# Designing a minibinder for a Flavobacteriaceae Dabb family protein

The target is a Dabb family protein from Flavobacteriaceae: MKVDSNNFEPTFVHNVYFWLKNPNSEDDKKVFKTSLRKFLDASKYANTNFIGVAPNATRDVVDGSFTFSLLVSFTSVENQQKYQDEEAHLTFIEESAHLWDKVVVYDSTTI

The starting binder: GKSIEDIFREIVEENPGATMKELAELFLRIMEENGMSVEELIEELEAMLRSGNIADEREKQILKALIHLFKKYLAALNQ

All structures and outcomes here are computed predictions, untested by experiment.

## Candidate 1

What does P16S/A65E do, given that binder P16 makes a backbone hydrogen bond to target K21 and binder A65 rests against target I93? Predicted binding is weaker, and no reliable pose emerges. A charge beside hydrophobic I93 may be costly, but either substitution could be responsible.

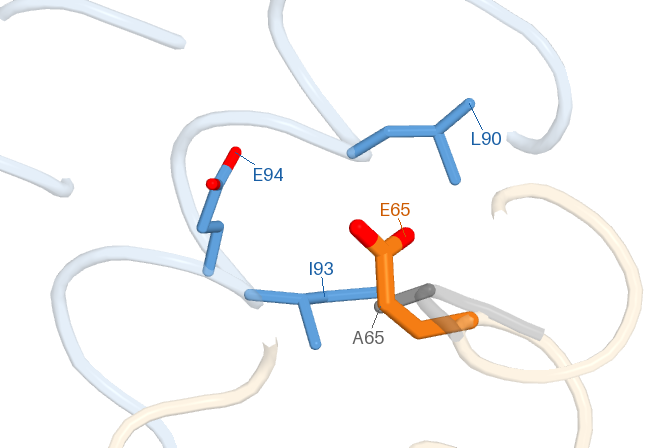
A65E near target L90, I93 and E94, with the old side chain gray, the new one orange and target residues blue. Here and below, any dashes link polar atoms that lie close in one sampled model; the text follows the consensus of the predictions, so the two can differ.

## Candidate 2

Can G17P/K72W help, when binder G17 grazes target K21 and H98, and binder K72 forms a salt bridge with target E87? The pair is computed to be unfavorable, leaving the pose uncertain. Tryptophan cannot keep the salt bridge, and proline may strain the loop.

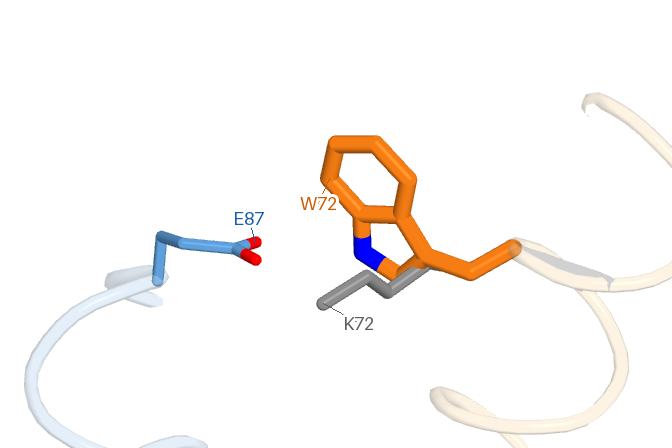
K72W near target E87, with the variant laid onto the earlier pose.

## Candidate 3

Binder A65 touches target I93, while binder H68 hydrogen-bonds to target E87 and lies against L90. How does A65S/H68V fare? Predicted binding weakens, with no dependable placement. Valine gives up the hydrogen bond, and serine may suit I93 poorly.

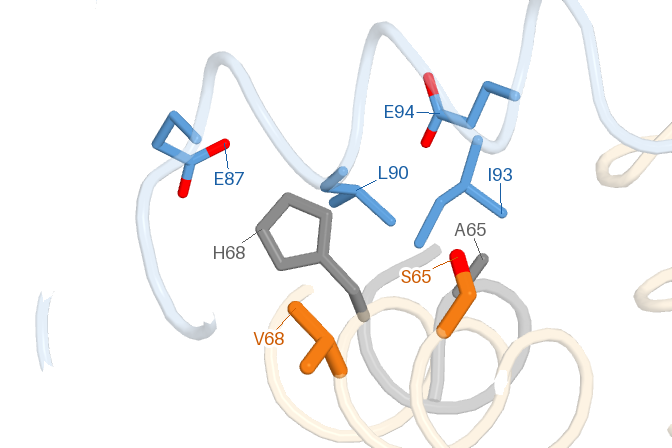
A65S/H68V near target E87, L90, I93 and E94.

## Candidate 4

What follows from G17R/E57D, where binder G17 skims target K21 and H98, and binder E57 lies on target V103 and V105? Binding is predicted to be weaker, and the pose is unresolved. Aspartate may fall short of the valines, or arginine may repel target K21.

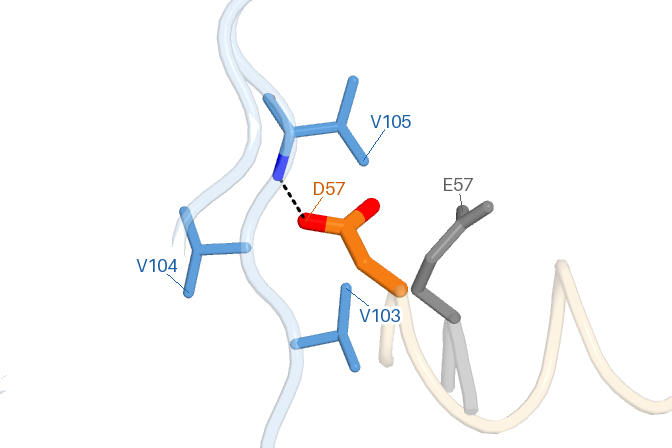
E57D near target V103, V104 and V105.

## Candidate 5

What happens with H68Y alone, replacing the histidine that contacts target E87 and L90? It is computed to be unfavorable, with no trustworthy pose. An aromatic ring is apparently not enough here, though there are no contacts to show why.

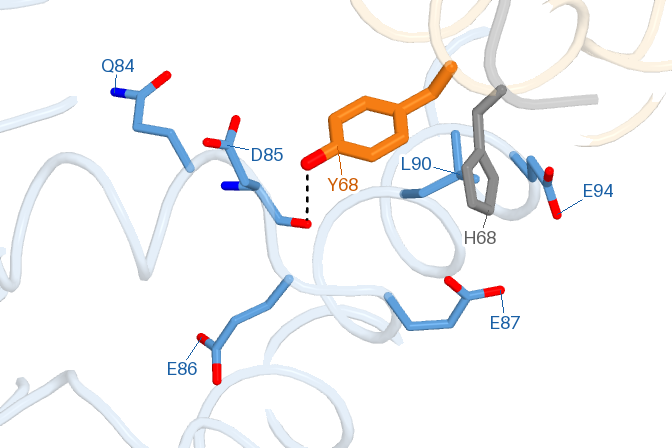
H68Y near target Q84, D85, E87 and L90.

## Candidate 6

Binder H68 meets target E87 and L90, and binder L69 leans on target E94. Does H68K/L69H suit them? Predicted binding is weaker, again without a settled pose. Lysine could pair with E87, but perhaps covers L90 less well than histidine.

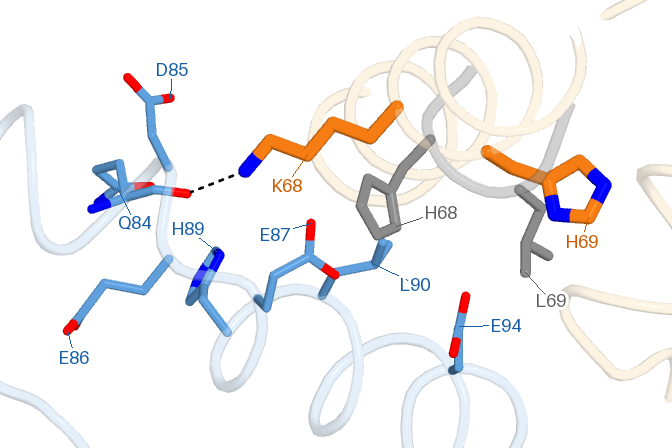
H68K/L69H near target E87, L90 and E94.

## Candidate 7

Does A18G matter, at a loop residue that only brushes target H98? Predicted binding is essentially unchanged, so the starting sequence remains the working design. Glycine keeps the faint contact, suggesting that the methyl group contributes little.

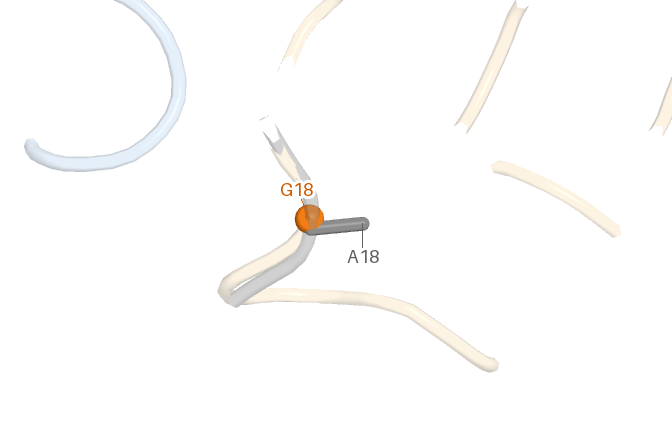
A18G, with no target residue close enough to draw.

## Candidate 8

Binder M20 sits against target E94, and binder Q61 against target I93 and W100. What does M20A/Q61M bring? Predicted binding is stronger, and this becomes the working design. Both positions keep their partners, and binder T19 now meets target H98. Methionine probably suits the hydrophobic I93 and W100 better than glutamine, though the alanine may contribute too.

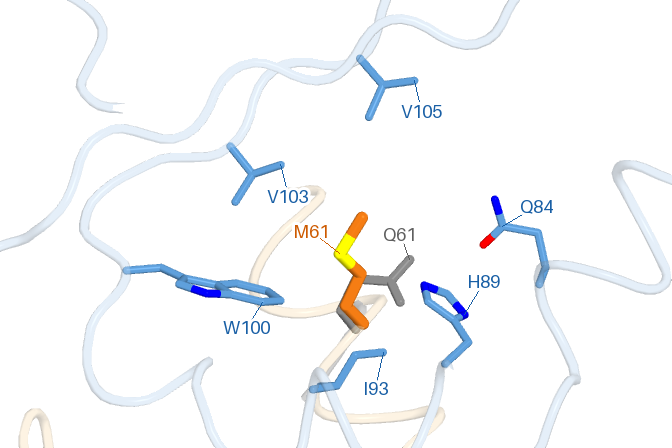
Q61M near target I93, W100, V103 and V105.

## Candidate 9

How does G17N/H68W perform, replacing the glycine that grazes target K21 and H98 and the histidine contacting target E87 and L90? The pair is computed to be favorable and is kept.

Binder N17 remains peripheral, while W68 spreads across target E87, L90 and T91 without the old hydrogen bond. Binder R58 gains a hydrogen bond to the backbone of target A97, and binder L69 leaves target E94. The broad indole ring plausibly covers this helix better, but the two substitutions are not separated here.

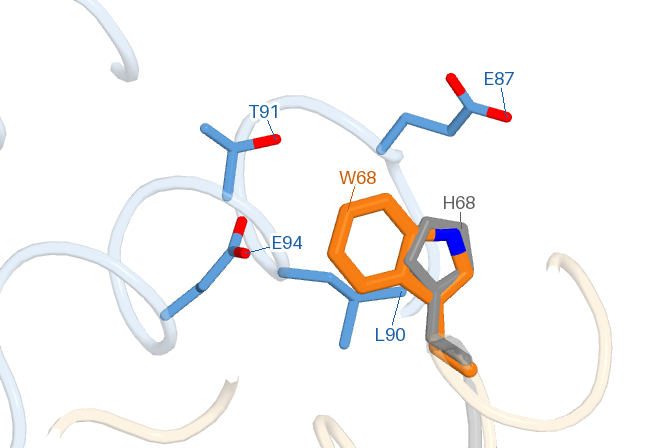
H68W near target E87, L90, T91 and E94.

## Candidate 10

Binder E44 has no lasting target contact, while W68 covers target E87, L90 and T91. What about E44R/W68H? Predicted binding weakens. Histidine loses T91, although binder K72 forms a salt bridge with target E87. Since R44 also makes no steady contact, the smaller ring is the likelier cause.

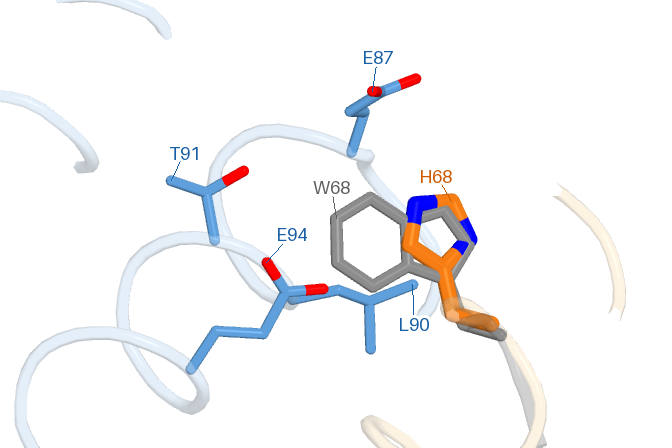
W68H near target E87, L90, T91 and E94.

## Candidate 11

What does A65Y do to a position that touches only target I93? Binding is predicted to be stronger, and the tyrosine stays. It contacts target L90, I93 and E94 and hydrogen-bonds to E94. That combination of hydrophobic cover and a polar tip apparently outweighs two lost contacts, binder A20 with target E94 and binder W68 with target T91.

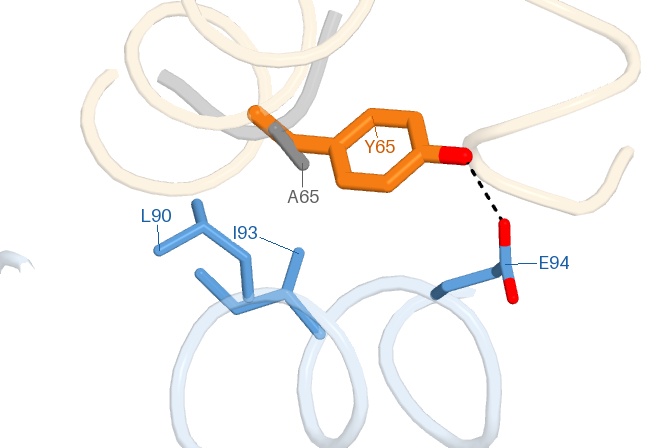
A65Y near target L90, I93 and E94.

## Candidate 12

Binder L26, in helix 2, has no persistent target contact. Does L26M make a difference? Predicted binding is about the same, and the working design keeps leucine. Methionine, similarly hydrophobic, does not engage the target either.

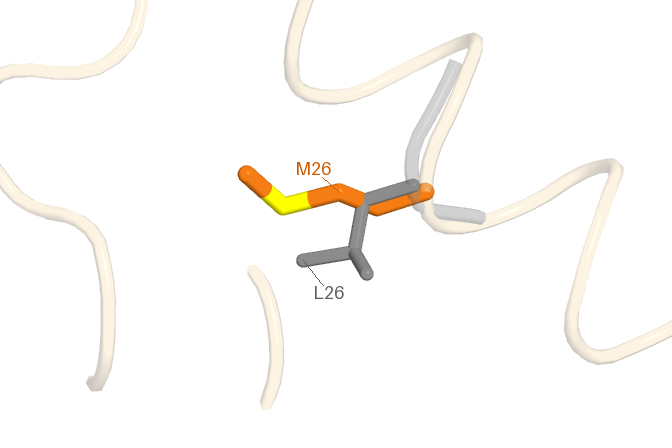
L26M, with no target residue near enough to show.

## Candidate 13

Binder K64 hydrogen-bonds to target Q84, and binder L69 now lacks a steady partner. How does K64R/L69M fare? It is computed to be favorable, and both substitutions carry forward.

Binder R64 lies against target Q84 and forms a salt bridge with D85. Binder M69 just reaches target E94, and binder A20 settles against target I93. Arginine's longer reach to the acid is a plausible explanation, though it is not tested alone.

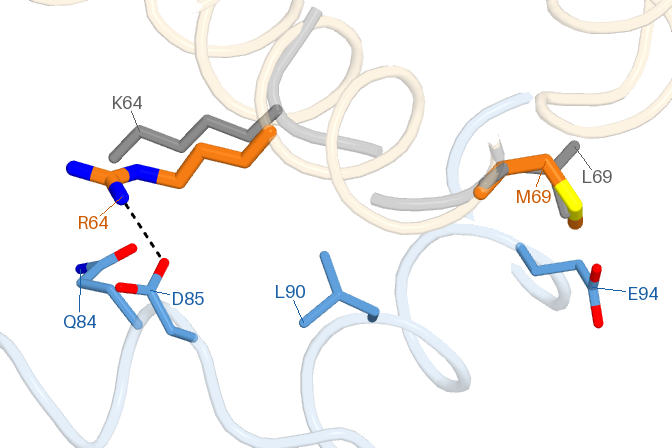
K64R/L69M near target Q84, D85, L90 and E94.

## Candidate 14

What comes of M31A/W68F, when binder M31 has no steady target contact and W68 rests on target E87 and L90? Predicted binding is much weaker.

Phenylalanine retains only L90. Binder M61 loses target I93, and binder R64 loses target Q84 and D85, though binder K21 gains packing on target E94. The smaller ring may unsettle helix 4, or removing methionine may loosen the binder's fold.

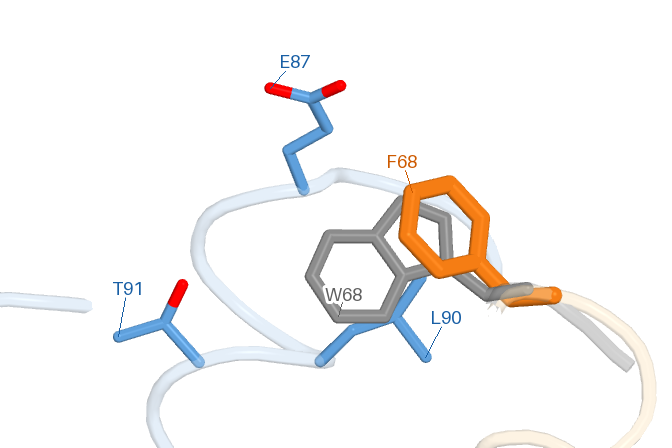
W68F near target E87, L90 and T91.

## Candidate 15

Binder A55 makes no regular target contact, whereas Y65 spans target L90, I93 and E94. What is the effect of A55K/Y65A? The pair is computed to be strongly unfavorable.

Alanine touches only I93, and binder K55 finds no partner. Binder A20 shifts from target I93 to E94, and binder R64 stops packing on target Q84. New contacts from binder M61 to target V103 and binder M69 to target E94 apparently cannot replace the tyrosine's ring and hydrogen bond.

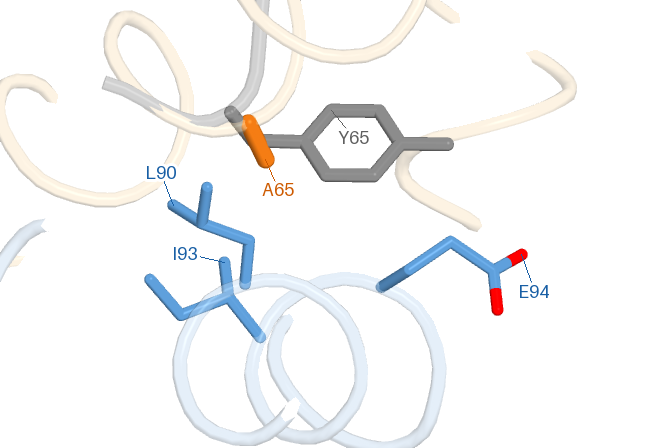
Y65A near target L90, I93 and E94.

## Candidate 16

Binder K21 only grazes target E94, and binder L49 has no stable target contact. What does K21R/L49K change? Predicted binding is stronger, making this the working design. Binder R21 lies against target E94 and forms a salt bridge with it. Binder K49 gains no partner, so the new charge pair is the likelier reason.

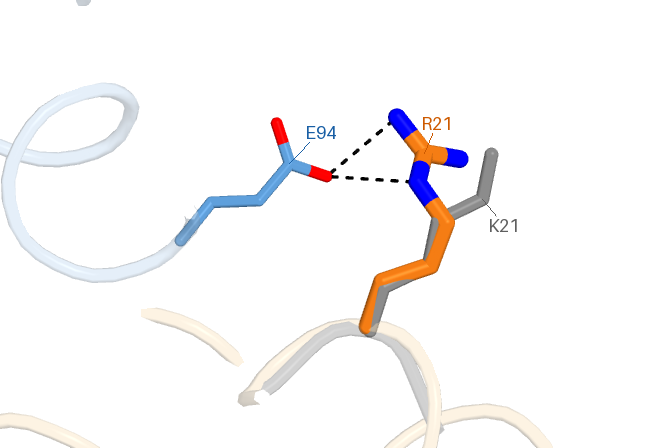
Binder K21R near target E94.

## Candidate 17

How does A20T/E57I fare, with binder A20 against target I93 and E57 across target V103 and V105? Binding is predicted to be far weaker.

Binder T20 hydrogen-bonds to the backbone of target I93 and E94 and touches A97, while binder I57 keeps only V103. Added hydrogen bonds do not guarantee a gain. Losing V105 may matter, or the branched threonine may sit awkwardly against the target helix.

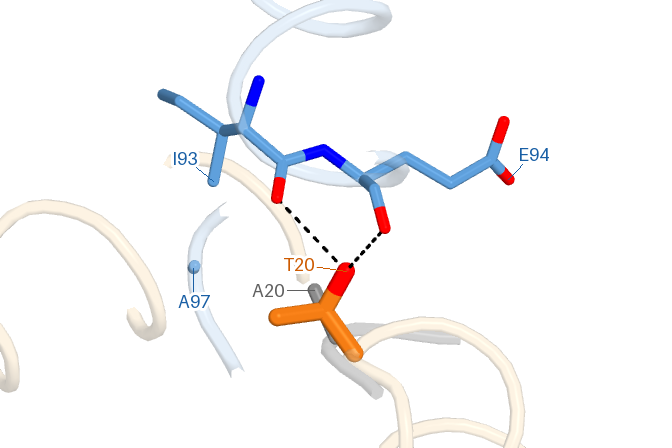
A20T near target I93, E94 and A97.

## Candidate 18

Binder R58 rests on target W100 and hydrogen-bonds to the backbone of A97 and W100, close to the like charge of target K21. Binder Y65 covers target L90, I93 and E94. What does R58F/Y65M do? It is computed to be very unfavorable.

Phenylalanine keeps W100 and removes the like charge, but loses both hydrogen bonds. Methionine loses L90 and the hydrogen bond to E94. Binder T19, A20 and R21 also lose packing contacts, while binder N17, A20 and W68 gain contacts with target K21, E94 and T91, respectively. The missing hydrogen bonds probably matter, though neither substitution is isolated.

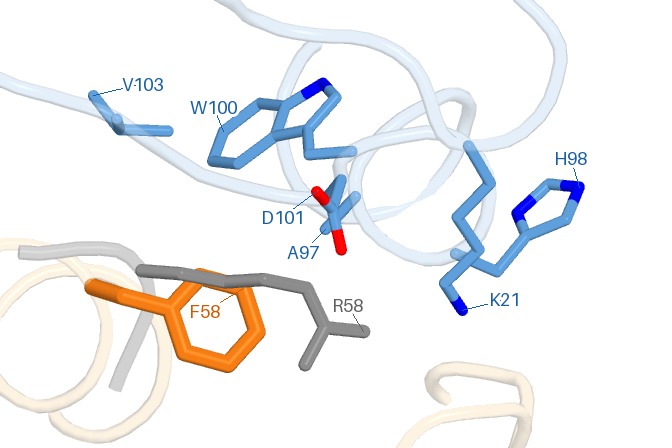
R58F near target K21, A97, H98 and W100.

## What this target wants from a binder

The best design is candidate 16, carrying G17N/M20A/K21R/L49K/Q61M/K64R/A65Y/H68W/L69M. Its predicted binding is far stronger than the start's, and its interface is modelled with confidence.

Its sequence is: GKSIEDIFREIVEENPNATARELAELFLRIMEENGMSVEELIEELEAMKRSGNIADEREKMILRYLIWMFKKYLAALNQ

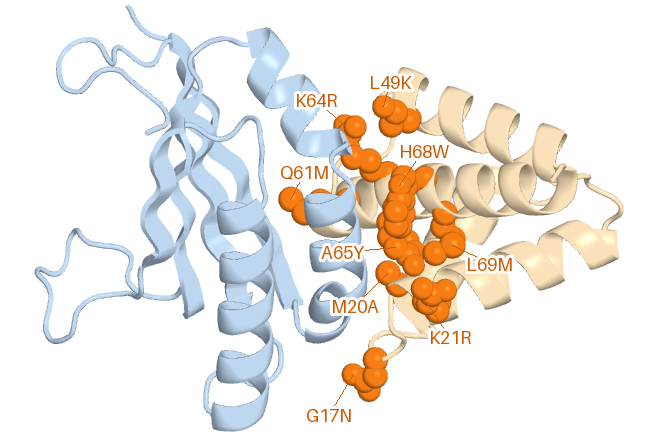
The final complex, with the target pale blue, the binder pale orange and side chains that differ from the start as orange spheres.

The predictions favor large side chains on binder helix 4 covering target L90, I93 and W100: methionine at 61, tyrosine at 65 and tryptophan at 68. The tyrosine, which also hydrogen-bonds to target E94, has the clearest support because it is tested alone.

Around that patch, they favor arginines at binder 21 and 64 for the acidic target E94 and D85, and at 58 for the target backbone at A97 and W100. Binder E57 across target V103 and V105, a small A20 against target I93, and loop contacts from binder P16 and T19 to target K21 and H98 complete the interface.

The predictions argue against shrinking binder Y65 or W68, even to another aromatic at 68, and against giving up the hydrogen bonds of R58 or the reach of E57. Most of this evidence comes from paired substitutions, so it supports combinations more firmly than individual residues.